# Shaping a minibinder for benzoyl-CoA oxygenase

The target is a bacterial protein annotated as benzoyl-CoA oxygenase, and the sequence used here may represent only one domain.

Target sequence: MAPAPGPSAAAPETASLWSALRDVRDPEFPISVVDLGLVYDIRRAGARVEVDLTFTATACPCMDFIRDDVRDRLLKEPGVEEVEIRVVWDPPWTVDRMTEEGRAALRRLGVAA

The starting binder is a helical miniprotein of 81 residues: SVYARFMSVARKLLRMMLDPGDFSPEEREEIIEAFLELLKEYEDEAREYLERFKRARREGDDWELARTAILAVKFVDKNLN

Here is the predicted structure of the unmutated complex.
């Protein structure tokens, strides 16, 4: 599998946007959409932001909820006026997409009392 | 408590998903059976989680097993404690 993308590889002009999306959590699995590996790309042109977003299953009932949360969160960032979300299915998501930070968070949950 | 029973096994499913090489095939089956038995004990209340867990088991999908288990724990915490 290709290495998981993450905020450490983000271009300087989008780094704050990647960081902002760490506030958006999967409603079914409690880690951020970034750490779960659902955000494939973020692009910015002035006040317009585009996000390539995927999901772990094609029949996920939460897709609209996550899209709305991503949009709402990014609109709070300085200078962002428009957010376009593209749902992408290629390449398909796999568990290898999770960041090391996401894996660590789940490990803590797995050993926490 | 019902929550503690479910969460104890769900944590093992999480570890199995994250580090599958740490578990023998026998250990894997024991963990899956343990959670399945919990779901069956509460089948009337947890039917959708039971069916989802069975499907994930058939497909060998450790991610879906762990995800379903966490959702079931949340359900139990809200509705059965």
């Amino acid at each position: 599998m290709a290495p998981a993308p993450g905020p450490s590889a983000a271009a300087p002009e989008t780094a704050s946007l990647w960081s902002a999306l760490r506030d958006v959590r999967d409603p079914e699995f409690p880690i951020s959409v970034v750490d779960l590996g659902l955000v494939y790309d973020i692009r910015r042109a002035g006040a317009r932001v585009e996000v390539d977003l995927t999901f772990t299953a094609t029949a996920c009932p939460c897709m609209d909820f996550i899209r709305d949360d991503v949009r709402d969160r990014l609109l709070k960032e300085p200078g962002v006026e428009e957010v376009e979300i593209r749902v992408v299915w290629d390449p398909p998501w796999t568990v290898d997409r999770m960041t090391e930070e996401g894996r660590a968070a789940l490990r803590r949950l797995g050993v926490a009392a | 408590s019902v929550y503690a029973r479910f969460m104890s096994v769900a944590r093992k499913l999480l570890r199995m998903m994250l580090d599958p090489g740490d578990f023998s095939p026998e250990e894997r089956e024991e963990i899956i059976e343990a959670f399945l038995e919990l779901l069956k004990e509460y089948e009337d209340e947890a039917r959708e989680y039971l069916e989802r867990f069975k499907r994930a088991r058939r497909e060998g999908d450790d991610w879906e097993l762990a995800r379903t288990a966490i959702l079931a724990v949340k359900f139990v915490d809200k509705n059965l404690n």

The target's site includes an acidic loop carrying D26 and E28, a largely nonpolar patch around F29, L36, T56 and W93, and a stretch from R103 to L109 that mixes arginines with leucines. All structures and binding outcomes described here come from computation, not measurement.

Each variant is built on the baseline, the best design so far, and compared with it. Mutations always refer to binder residues.

## Helix 4 and the nonpolar patch

The first variant combines W63->N and D77->E in helix 4. W63 rests against target F29, L36, T56 and W93, while D77 has no stable contact. The pair is strongly disfavored by the calculation and is dropped. No reliable bound arrangement emerges, plausibly because the starting design depends on the broad tryptophan ring to cover this patch.

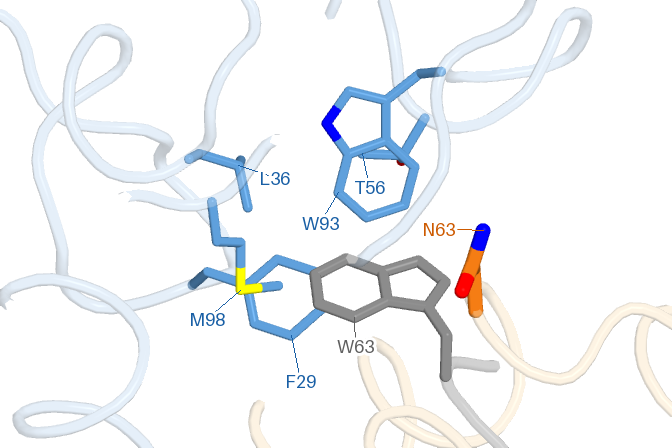
W63->N beside target F29, L36, T56 and W93, with the old side chain gray, the new one orange and target residues blue. Here and below, any dashes link polar atoms that lie close in one sampled model; the text goes by what most predictions agree on, which may be fewer bonds.

Next come L14->I, I70->V and V73->A. L14, in helix 1, touches target L109; in helix 4, I70 touches target F29 and V73 has no steady partner. Predicted binding is improved, and this becomes the baseline. I14 now reaches target L106 as well, and V70 adds target L109, although binder R11 loses some contacts. The reshaped nonpolar side chains may fit the leucines better, but no single mutation can be credited.

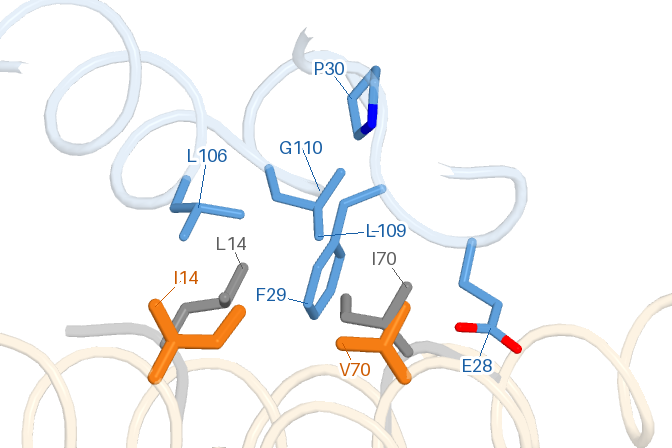
L14->I and I70->V near target F29, L106 and L109.

W63->M, V70->Y and K74->H all alter helix 4. W63 covers the nonpolar patch and hydrogen-bonds to target T56, V70 meets target F29 and L109, and K74 hydrogen-bonds to the backbone of target E28. The variant ranks worse and is set aside. M63 retains only target T56 and W93, H74 loses the backbone bond, and Y70 adds target P30. Binder I14 also loses target L109, perhaps crowded out by the tyrosine.

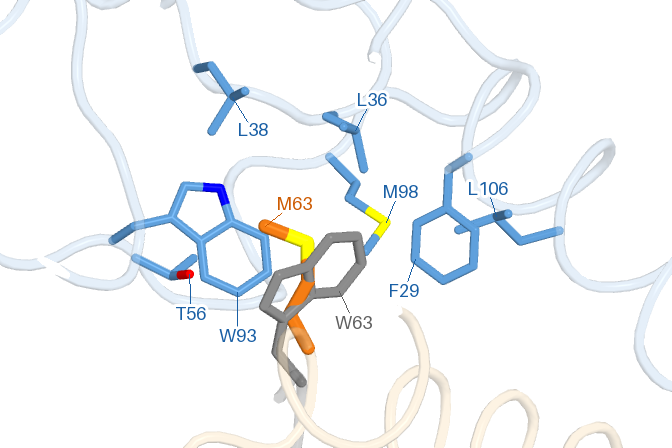
W63->M with target F29, L36, T56 and W93.

## The acidic loop and its surroundings

R67->N and K74->L replace two positive side chains in helix 4. R67 forms salt bridges with target D26 and E28 and lies against target F29, while K74 bonds to the backbone of target E28. Predicted affinity is much lower, so the baseline stands. The binder cannot be placed with confidence, probably because neutral replacements no longer complement the loop's negative charge.

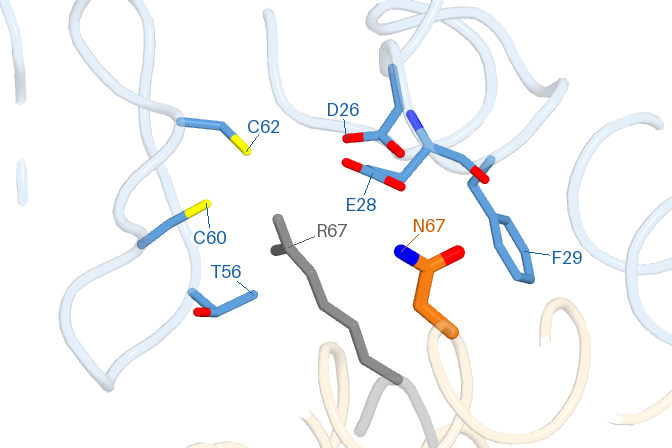
R67->N near target D26, E28 and F29.

Another variant pairs L18->R in helix 1 with L71->E in helix 4. L18 nestles among target M98, R103, L106 and R107, and L71 touches target E28. It ranks far worse, without a dependable complex, and is discarded. Repulsion is a reasonable explanation at either position, since the mutations put an arginine near arginines and a glutamate near a glutamate.

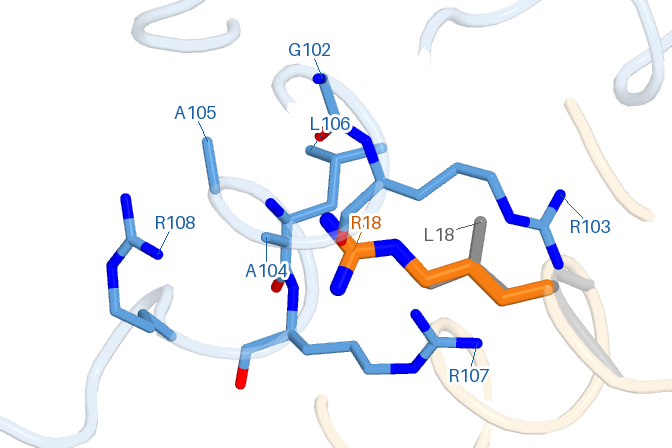
L18->R, superimposed on the baseline's pose, with target R103, L106 and R107.

E64->Y, R67->F and V70->A run along helix 4. E64 has no steady contact, R67 pairs with the acidic loop, and V70 touches target F29 and L109. Predicted binding is greatly reduced, and none is kept. The calculation finds no convincing placement. Phenylalanine cannot form salt bridges and alanine offers less packing surface, so both may contribute.

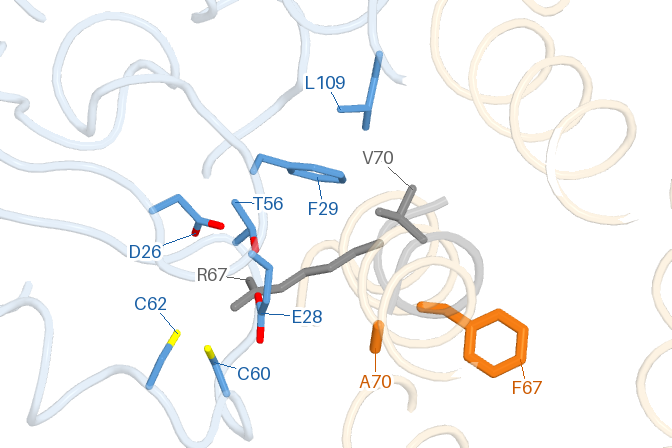
R67->F and V70->A, overlaid on the baseline's pose, near target D26, E28, F29 and L109.

W63->N and D77->E now return, on a baseline carrying I14, V70 and A73. Here W63 contacts target F29, L36, T56, W93 and M98, and D77 still lacks a partner. The pair is favored by the calculation, and both mutations join the baseline. N63 touches only target W93. Elsewhere, binder M7 gains target L109 and binder M17 gains target F29, while binder L18 loses target L106 and binder E64 approaches the like-charged target E28.

These mixed changes do not clearly explain the gain. Possibly the earlier repacking makes the tryptophan dispensable. The same mutations can evidently have opposite predicted effects in different backgrounds.

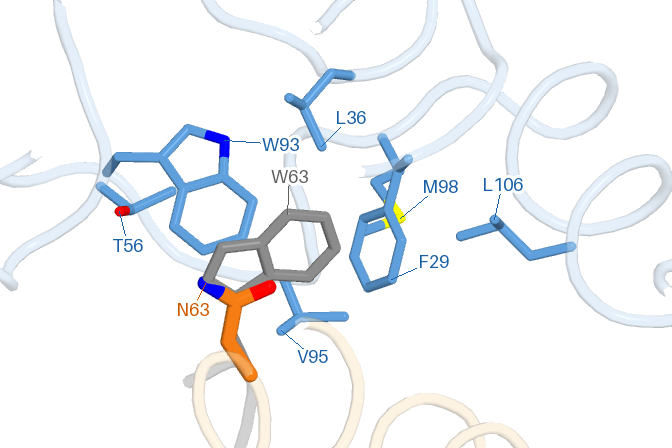
W63->N among target F29, T56, W93, V95 and M98.

## Helix 1 and the target surface facing it

M7->L, R11->L and M17->I change one face of helix 1. M7 contacts target L109 and G110, R11 grazes target L109 and V111, and M17 lies against target F29, V95 and M98. This variant is predicted to bind far more weakly and is not retained. Its bound position is uncertain. Branched side chains may fail to follow the surface as flexible methionines do, though losing the arginine could also matter.

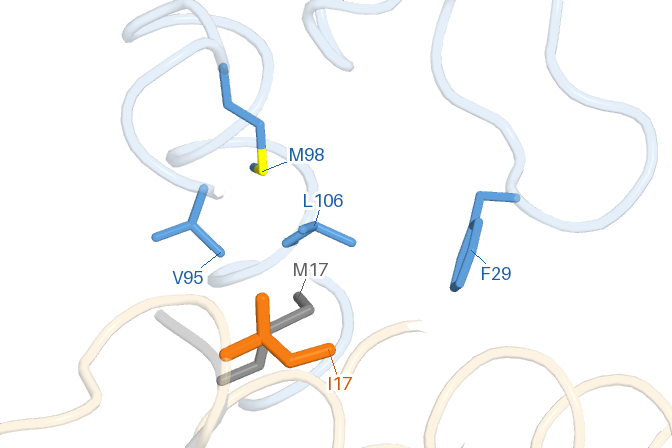
M17->I with target F29, V95, M98 and L106.

R11->Y and L18->W put aromatic rings on the same helix. R11 only brushes the target, whereas L18 sits against target R103 and R107 and hydrogen-bonds to the former through its backbone. The calculation strongly disfavors the pair, leaving the baseline in place. No trustworthy complex is available to inspect, but tryptophan may be too bulky for the space leucine occupies.

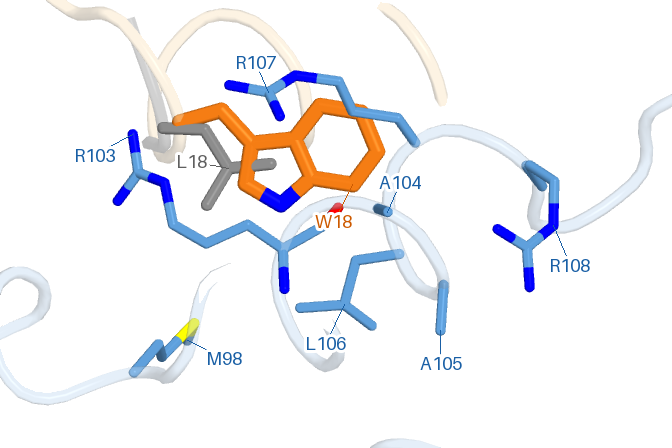
L18->W, superimposed on the baseline's pose, beside target R103, L106 and R107.

## Contacts across helices 1, 3 and 4

A46->L in helix 3 comes with L71->N in helix 4. A46 makes no regular target contact, and L71 leans on target E28. Predicted affinity is higher, and both mutations are carried forward. N71 keeps that contact and adds a hydrogen bond, while L46 stays off the target. Binder R67 stops packing against target E28 but keeps its salt bridge. An amide that donates a hydrogen bond probably suits this acidic spot better than leucine, although L46 might help within the binder.

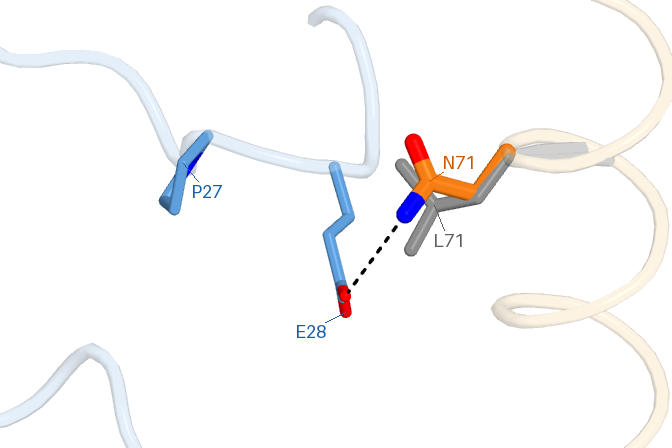
L71->N beside target P27 and E28.

The next combination is R11->L, I14->M and R67->W. R11 hydrogen-bonds to the backbone of target L109, I14 touches target L106 and L109, and R67 bridges to target D26 and E28. It ranks much worse and is dropped. The binder shifts: L11 touches target L109 without the hydrogen bond, M14 keeps only target L106, and W67 lies against target F29, T56 and W93. The new packing apparently cannot repay the lost polar interactions.

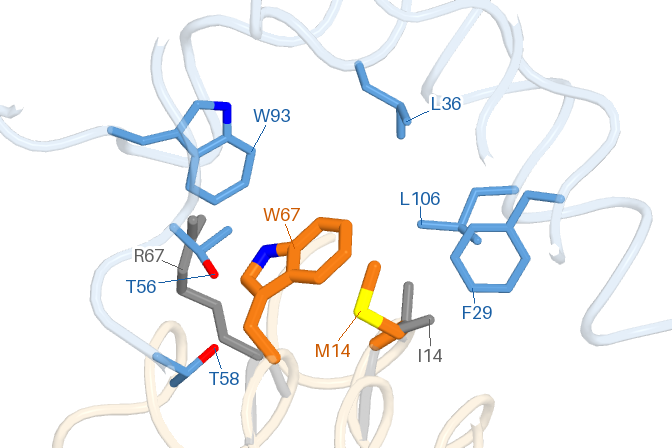
R67->W and I14->M near target F29, T56, W93 and L106, with the old binder overlaid on the new pose.

I14->M also appears with R52->E. I14 contacts target L106 and L109, while R52 reaches from helix 3 to form a salt bridge with target E28. Predicted binding is sharply reduced, with no well-defined complex, and the baseline holds. Reversing the charge likely repels the acidic loop, but the methionine's effect cannot be separated out.

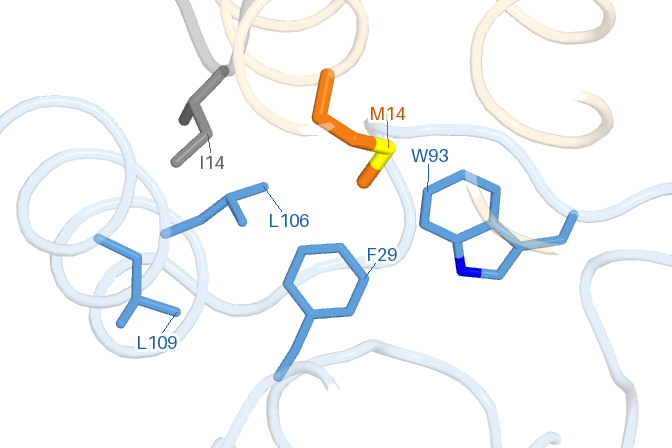
I14->M with target F29, W93, L106 and L109.

R47->P accompanies N63->F. R47, in helix 3, has no steady target partner; N63, in this baseline, hydrogen-bonds to target T56 and touches target W93. Predicted affinity is far lower, and neither is adopted. F63 covers target F29, L36, T56 and W93, yet the hydrogen bonds from binder positions 63 and 71 disappear. P47 makes no contact, but proline lacks a backbone amide hydrogen and may disrupt helix 3, so phenylalanine is not necessarily at fault.

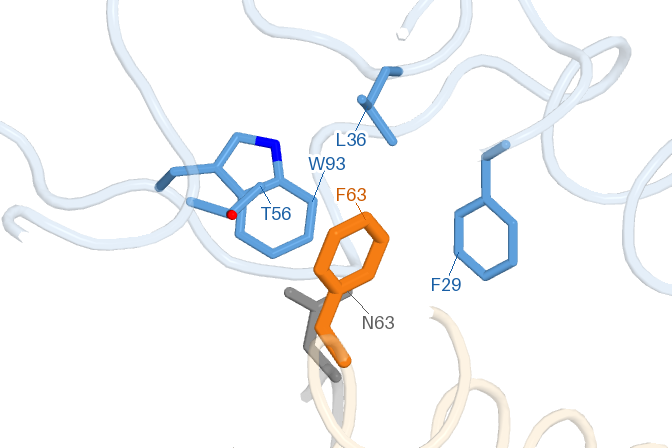
N63->F among target F29, L36, T56 and W93.

I14->V, A66->I and R67->L introduce branched nonpolar residues. I14 meets target L106 and L109, A66 in helix 4 skims target F29, and R67 engages the acidic loop. The set is heavily disfavored by the calculation and is discarded. No clear binding mode results. Lost salt bridges are a likely cause, perhaps compounded by shorter reach at position 14 or crowding at 66.

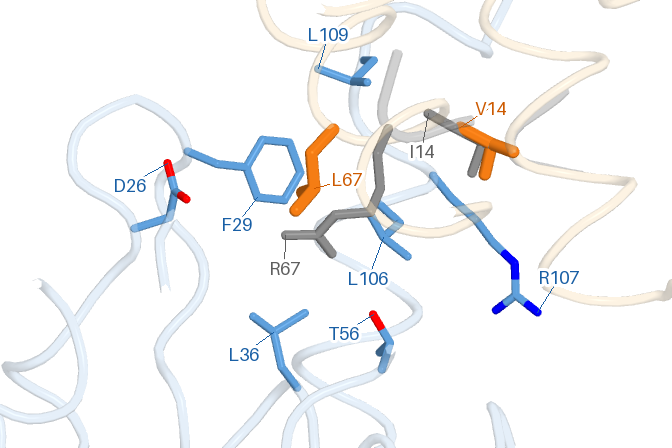
R67->L and I14->V near target D26, F29, L106 and L109.

R11->E and R67->Y replace arginines that contact the backbone of target L109 and the acidic loop, respectively. The variant is predicted to bind much more weakly and has no reliable placement, so the baseline remains. Glutamate cannot donate arginine's hydrogen bond and tyrosine has no positive charge; either could account for the drop.

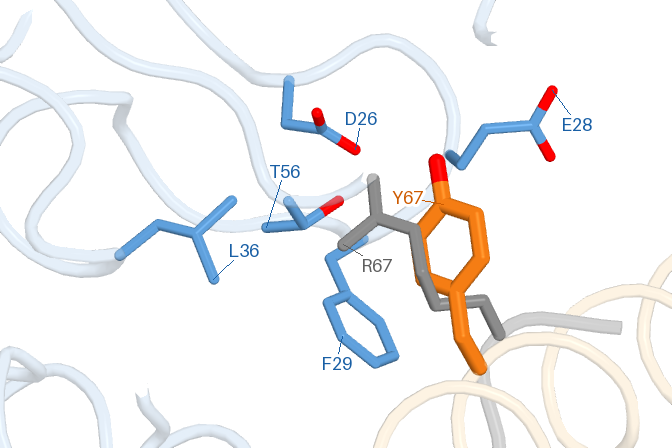
R67->Y beside target D26, E28 and F29.

M7->Q, D19->L and R52->H are spread across the interface. M7 touches target G110, D19 in the loop after helix 1 pairs with target R107, and R52 pairs with target E28. This combination ranks far worse and is not kept. The complex is poorly defined, plausibly because salt bridges to both charged parts of the site are removed together.

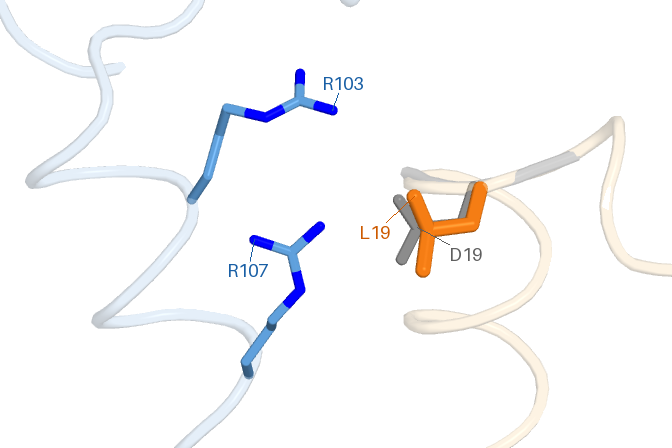
D19->L, overlaid on the baseline's pose, with target R103 and R107.

## The whole interface

The best design carries L14->I, A46->L, W63->N, I70->V, L71->N, V73->A and D77->E. It ranks far better than the start, and its interface is predicted with confidence.

Final sequence: SVYARFMSVARKLIRMMLDPGDFSPEEREEIIEAFLELLKEYEDELREYLERFKRARREGDDNELARTAVNAAKFVEKNLN

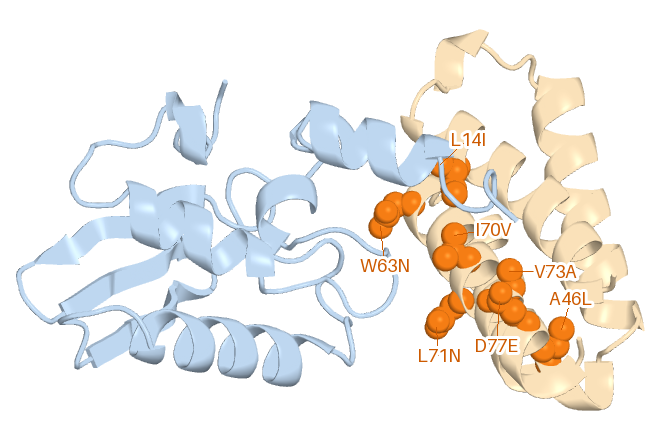
The final complex, with the target pale blue, the binder pale orange and side chains that differ from the start as orange spheres.

Because mutations always come in groups, preferences at individual positions are inferences. The predictions most consistently favor positive charge facing target D26 and E28. Binder R67 and R52 supply the salt bridges, and every variant replacing either ranks far worse. Hydrogen-bond donors at binder N71 and K74 support them, while binder D19 complements target R107 and binder R11 bonds to the backbone of target L109.

For packing, the predictions favor moderately sized nonpolar residues: I14 against target L106 and L109, V70 against target F29 and L109, M17 against target F29, V95 and M98, L18 along target R103 and R107, and M7 at target G110. Binder position 63 depends on context, with asparagine favored only in the repacked background.

The calculations argue against acidic residues facing target E28, neutral substitutes for the salt-bridging residues, bulky side chains at binder positions 18 and 70, and proline within helix 3.